The target is a LexA family protein from Pseudoalteromonas.

Target sequence: MITSNIDMITEFKSLGKTLDELFFDQDCCFVGQVSGESMVDAGIFPGNVLIINRRLKPVHMDIIVCVFNGQFICKYIDLKNNQLISANDKYKPVKITEHDEFSLEGVVANSLNFFRKPVGLAG

Starting minibinder sequence: MDDDDDFVDIIAIFERKRDENGREYRELTVFDPKKGRPLYSARFPADISFAELLLEFLRFYFRRR

The two are predicted to dock like this:
Amino acid sequence: MITSNIDMITEFKSLGKTLDELFFDQDCCFVGQVSGESMVDAGIFPGNVLIINRRLKPVHMDIIVCVFNGQFICKYIDLKNNQLISANDKYKPVKITEHDEFSLEGVVANSLNFFRKPVGLAG
Amino acid sequence: MDDDDDFVDIIAIFERKRDENGREYRELTVFDPKKGRPLYSARFPADISFAELLLEFLRFYFRRR
């Protein structure tokens, strides 16, 4: 019996472009620093730097940054139940009601966790 | 108002603006949303990339330590 093939890299290829060009939407992103623990089960830890894309249309359970009652917060967006969900069992879902101020500012594309200072900043 | 652990407490925005001669540039503005004024602002050539702007923010970010 021939074992089923798992598709492997059939051709090793240089990217030909910088990671910047490949991974970032150059004009539609902003950056935010996280101060809390409500998203740790999503891999977003205190002190992480979020890259937030304003151009992406949110889909159900995207990680977003929003202004909620005057505060910038980072949560899952439950589009089906119109609520904000933390990635942490200690935090309960929060319904978005007609009396709340809510503005979705963008979809979180990346979270950067720096274990060491980037080499490019050594000067 | 809830002061728990879910805040985004430093925001950096990257805007395209025009100077008095109509020439385009990029402006980095860093602010704390809870305060009424920017913490840091700087201008860069219009062709600066996002990664270069992010690196400039990270210079500010690591200096706060």

Every structure here is computed, and every statement about binding comes from a prediction of the interface rather than a measurement.

## Variant 1: S49T

Binder S49 sits in the loop just before the helix and hydrogen-bonds to target D20. Against the starting design, the S49T variant is predicted to bind tighter, and it becomes the incumbent.

The threonine only grazes target D20 and Q26, but binder A51 and L54 now pack against target F24. The branched side chain may help seat the start of the helix.

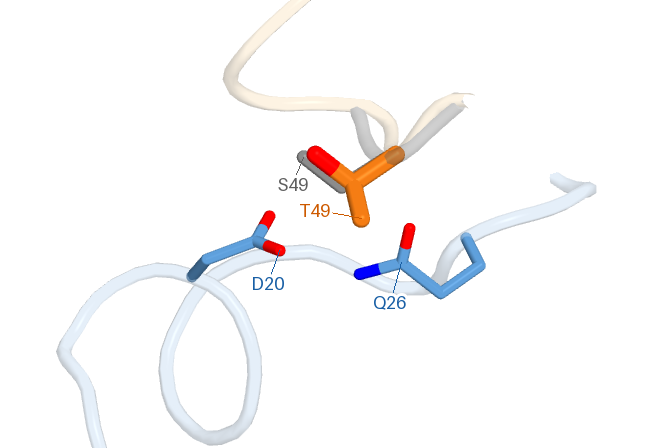
S49T beside target D20 and Q26, with the old side chain gray, the new one orange and target residues blue. Only one of the repeated predictions is pictured each time, with dashes for its possible hydrogen bonds; a bond that most other predictions lack is treated as absent in the text.

## Variant 2: D4G/I10Y

Binder D4, in the N-terminal loop, brushes target Y91, while I10, in the first strand, packs on target Q33 and pairs with its backbone. With D4G/I10Y, predicted affinity falls, and the incumbent stays.

The tyrosine keeps both interactions with Q33, but the glycine has no lasting contact, and binder A51 and L54 leave target F24. Glycine may make the loop floppier, though the two changes cannot be separated here.

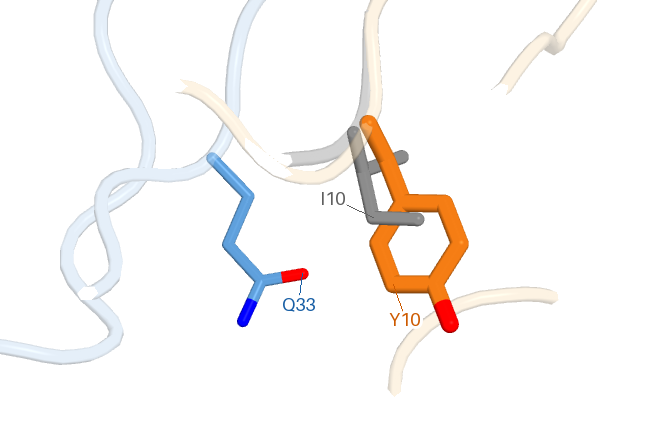
The I10Y change with target Q33.

## Variant 3: I11M

Binder I11 lies in the first strand, against target F30 and F72. The modelled grip of the I11M variant loosens, so isoleucine stays.

Methionine reaches both rings, but binder V8 loses target I73. A β-branched residue favors strand geometry and probably holds this segment in place better than flexible methionine does.

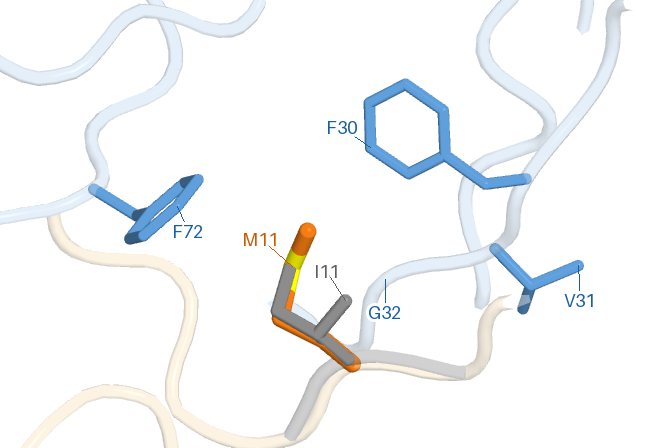
I11M with target F30, V31, G32 and F72.

## Variant 4: V8F

Just before the strand, binder V8 packs on target G32, V65, F72 and I73, and forms a backbone hydrogen bond with F72. Set against the incumbent, the V8F variant is predicted to bind tighter, and it takes over.

The ring gives up I73 and that backbone bond but reaches target V34 and L50. Next door, binder F7 trades target Q71 for V34 and a backbone bond to G36. Phenylalanine seems to fill a hydrophobic pocket that valine only partly occupies, enough to outweigh binder A51 and L54 slipping off target F24.

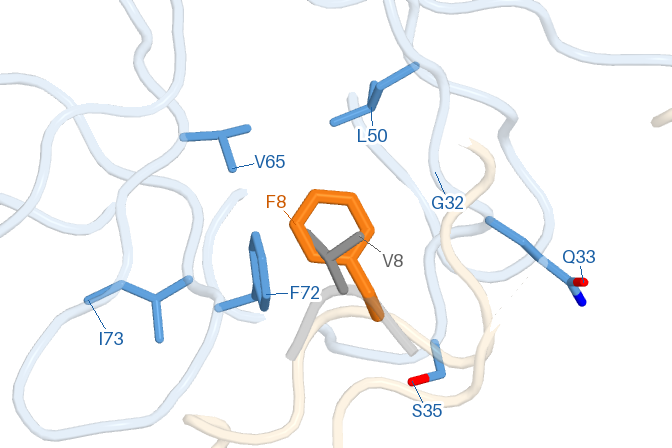
V8F among target G32, Q33, S35, L50, V65, F72 and I73.

## Variant 5: F8I/F50W

Binder F8 occupies that pocket, while F50, at the start of the helix, packs on target F24, Q26, C29, V31 and I51 and makes a backbone hydrogen bond to Q26. With F8I/F50W, computed affinity falls sharply, and both phenylalanines stay.

Isoleucine recovers valine's contacts but misses target L50, and binder F7 loses its packing on V34 and its bond to G36. Tryptophan keeps the same neighbors without the bond to Q26. An underfilled pocket at position 8, crowding at position 50, or both could be responsible.

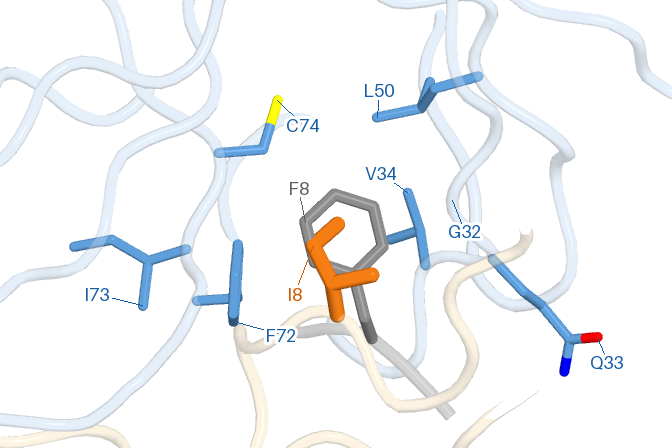
F8I among target G32, Q33, V34, L50, F72, I73 and C74.

## Variant 6: D4E

In the incumbent, binder D4 makes only glancing contact with target S38 and Y91. The predicted grip of the D4E variant neither tightens nor loosens, and the change is not kept.

Glutamate preserves the charge and still just brushes Y91, so the extra length apparently finds nothing useful.

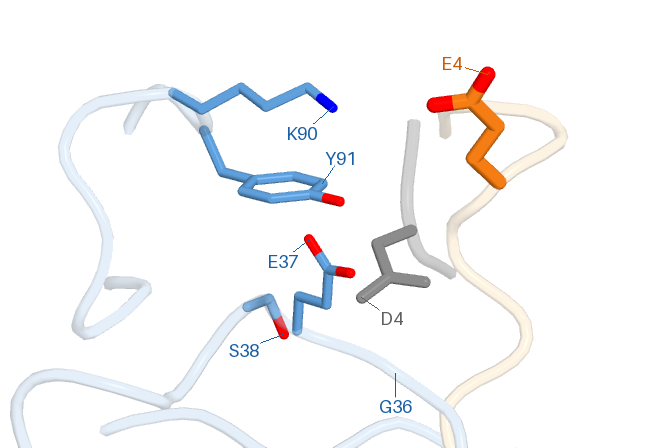
D4E near target G36, E37, S38, K90 and Y91.

## Variant 7: F7L

Binder F7 packs on target V34, G36, M39 and C74, with its backbone hydrogen-bonded to S35 and G36. Compared with the incumbent, the F7L variant is expected to bind more weakly, and it is dropped.

Leucine keeps G36 and C74 and picks up I73, but loses V34 and M39. One backbone bond also shifts from target G36 to F72. The smaller side chain probably cannot span the surface that the flat ring covers.

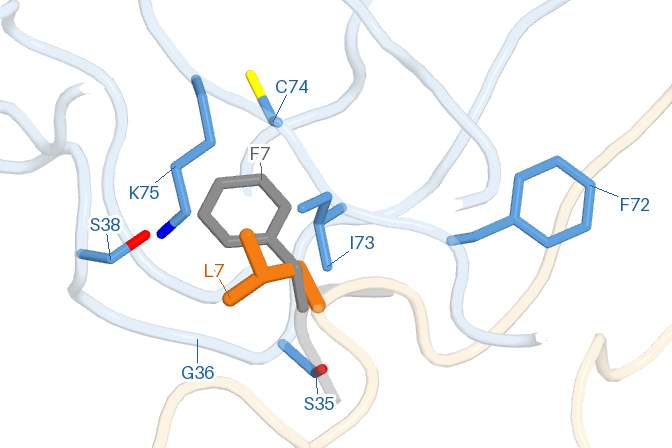
F7L with target S35, G36, S38, F72, I73, C74 and K75.

## Variant 8: L58A

Midway along the helix, binder L58 rests on target F114 and L121. L58A lowers the predicted affinity, so leucine stays.

Alanine scarcely reaches L121 and loses F114. Binder L54 and Y61 pick up target L112 and F114, respectively, but this apparently does not replace the hydrophobic bulk removed.

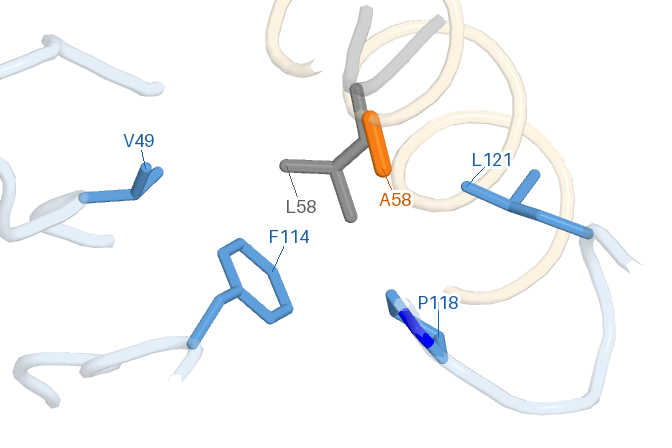
L58A facing target V49, F114, P118 and L121.

## Variant 9: L58I

L58I puts an isomer in place of the same binder leucine, against target F114 and L121. The modelled grip is about the same, and the incumbent stands.

Isoleucine keeps both contacts, while binder L54 gains target L112 and binder F62 loses L121. Taken with the alanine result, this suggests that hydrophobic volume matters more here than exact shape.

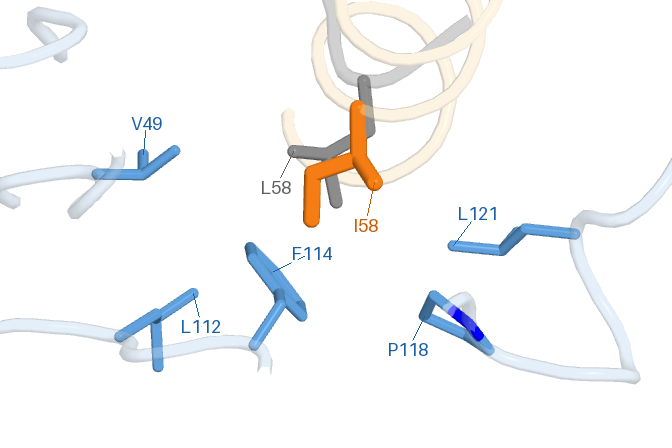
L58I facing target V49, L112, F114, P118 and L121.

## Variant 10: I11S

I11S places a small polar residue where binder I11 meets target F30 and F72. Relative to the incumbent, this variant is predicted to bind far more weakly, and it is discarded.

Serine touches F30 but not F72. Binder F31 also shifts from target F72 to F30, and the salt bridge from binder R26 to target D27 disappears. Methionine retains the greasy contact and costs less, so this position probably needs both hydrophobic bulk and a strand-friendly shape.

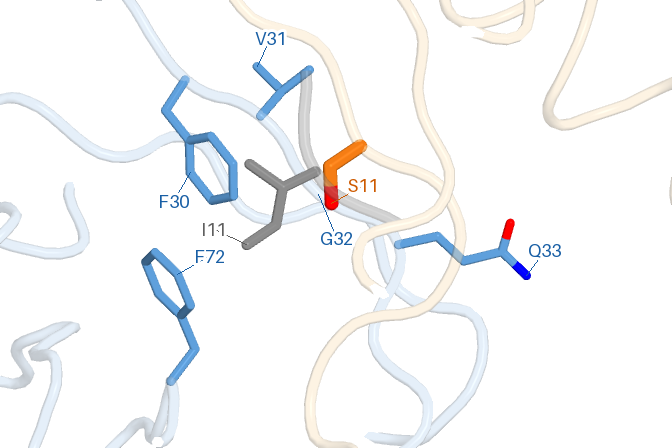
I11S with target F30, V31, G32, Q33 and F72.

## Variant 11: F7Y

F7Y adds a hydroxyl to the binder ring that lies on target V34, G36, M39 and C74. Predicted affinity holds steady, and phenylalanine is retained.

Tyrosine loses M39 but keeps the other packing and the backbone bonds, while binder D9 gains hydrogen bonds to target Q33 and S35. Since leucine fares worse, the aromatic ring looks like the important feature.

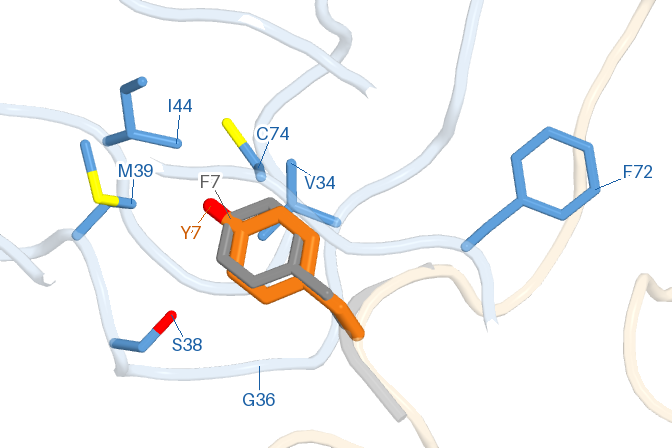
F7Y with target V34, G36, S38, M39, I44, F72 and C74.

## Variant 12: L55V

Binder L55, on the helix, packs against target L121. The computed grip of the L55V variant is essentially unchanged, and the incumbent stays.

Valine hardly reaches L121, so this contact seems dispensable, perhaps because binder L58, R59 and F62 also cover that residue.

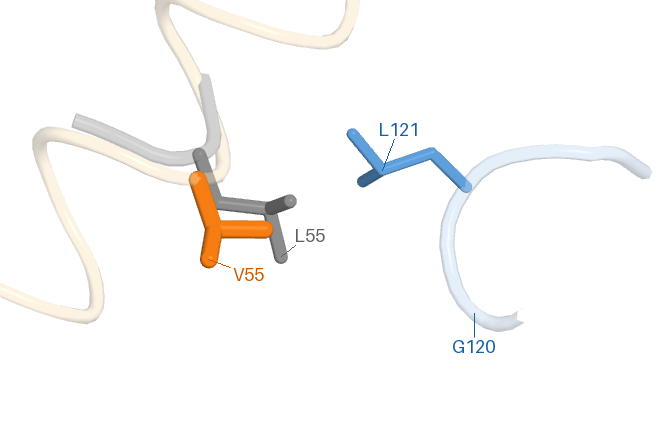
L55V near target G120 and L121.

## Variant 13: F57I

Binder F57 reaches from the helix to target V31 and V49. Next to the incumbent, the F57I variant is predicted to bind more weakly, and it is set aside.

Isoleucine holds V31 but loses V49, and binder L54 moves onto V31. The ring's reach is probably needed to bridge the two valines, and β-branching also suits a helix less well.

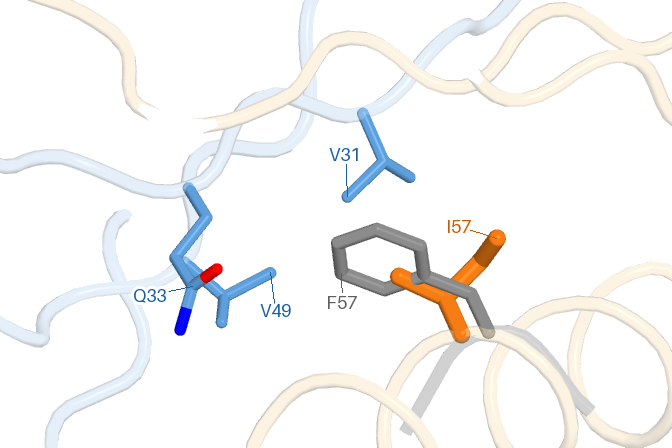
F57I with target V31, Q33 and V49.

## Variant 14: D5E

Binder D5, in the N-terminal loop, lies against target Q71. D5E leaves the expected affinity about where it was and is not carried forward.

Glutamate only skims Q71 and F72. Binder F7 gains a backbone bond to target F72, while binder F31 loses its packing there. As at position 4, the length of the acidic side chain seems to matter little.

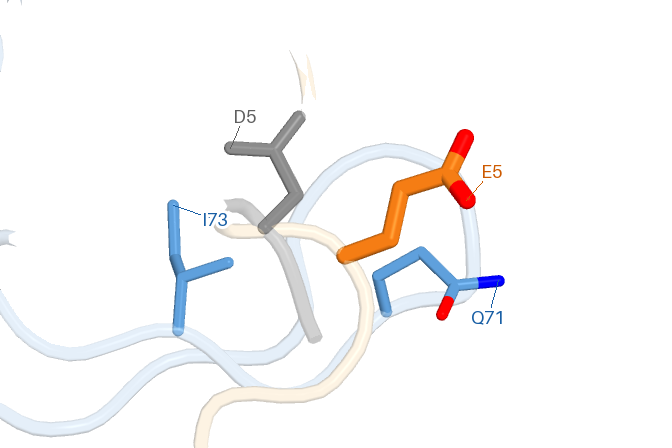
D5E near target Q71 and I73.

## Variant 15: L58Y/F62Y

Binder L58 touches target F114 and L121, and F62, a helical turn later, touches both of these along with K117 and P118. The predicted grip of the L58Y/F62Y variant neither tightens nor loosens, so neither change is kept.

Y58 exchanges L121 for target V49, which binder Y61 loses, and Y62 lets go of F114. Binder L55 and R59 pick up target G120. The patch appears to accommodate larger rings by redistributing its contacts, though opposing effects of the two changes could also cancel.

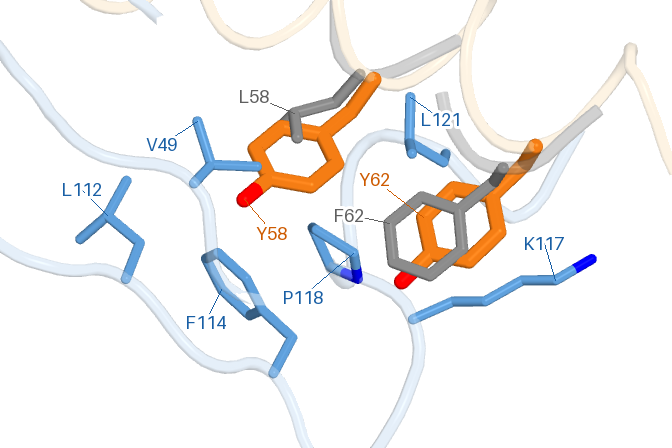
L58Y/F62Y with target V49, L112, F114, K117, P118 and L121.

## Variant 16: I10Y/Y61L

Binder I10 packs on target Q33 and pairs with its backbone. From the helix, binder Y61 packs on target Q33 and V49 and hydrogen-bonds to the backbone of G47. Against the incumbent, the I10Y/Y61L variant is predicted to bind tighter, and it replaces it.

Y10 keeps only the backbone pairing, and L61 only the packing on Q33. Binder D9 shifts its packing from target Q33 to S35, and binder F57 gains G32. These contacts do not readily explain the gain. I10Y also appears in the weaker D4G/I10Y variant, and neither it nor Y61L is tested alone, so the credit belongs to the pair.

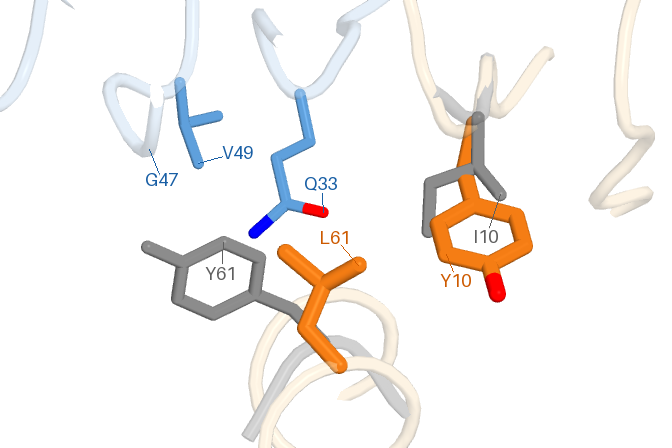
I10Y/Y61L with target Q33, G47 and V49.

## What the target wants

The best design overall is V8F/I10Y/S49T/Y61L. It is predicted to bind far better than the start, and its interface is modelled with confidence.

Final sequence: MDDDDDFFDYIAIFERKRDENGREYRELTVFDPKKGRPLYSARFPADITFAELLLEFLRFLFRRR

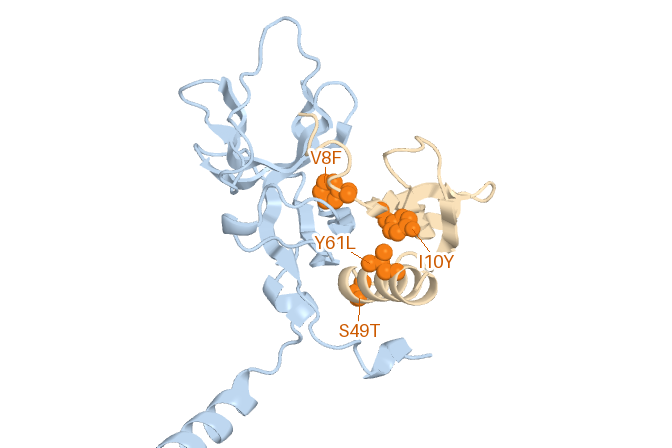
The final complex, with the target pale blue, the binder pale orange and the side chains that differ from the start as orange spheres.

The predictions favor a binder that pairs its backbone with the target from V31 to G36, using binder positions 7 to 12, and anchors that segment with hydrophobic side chains. Position 7 prefers an aromatic ring over target V34, G36 and C74. Position 8 does best with phenylalanine reaching target V34 and L50, and position 11 with isoleucine against target F30 and F72.

On the helix, the models favor phenylalanine at 57, spanning target V31 and V49, and a sizeable hydrophobic residue at 58, against target F114. Leucine at 61 is favored together with tyrosine at 10, and threonine at 49 over serine. Binder F50 and the salt bridges from binder R16 and R26 to target D27 are present in both the starting and final designs, though none is tested alone.

Conservative changes at binder positions 4, 5 and 55 make little predicted difference. The things to avoid are losing the rings at 7 and 57, trimming 58 to alanine, putting a flexible or, above all, a small polar residue at 11, and combining F8I with F50W.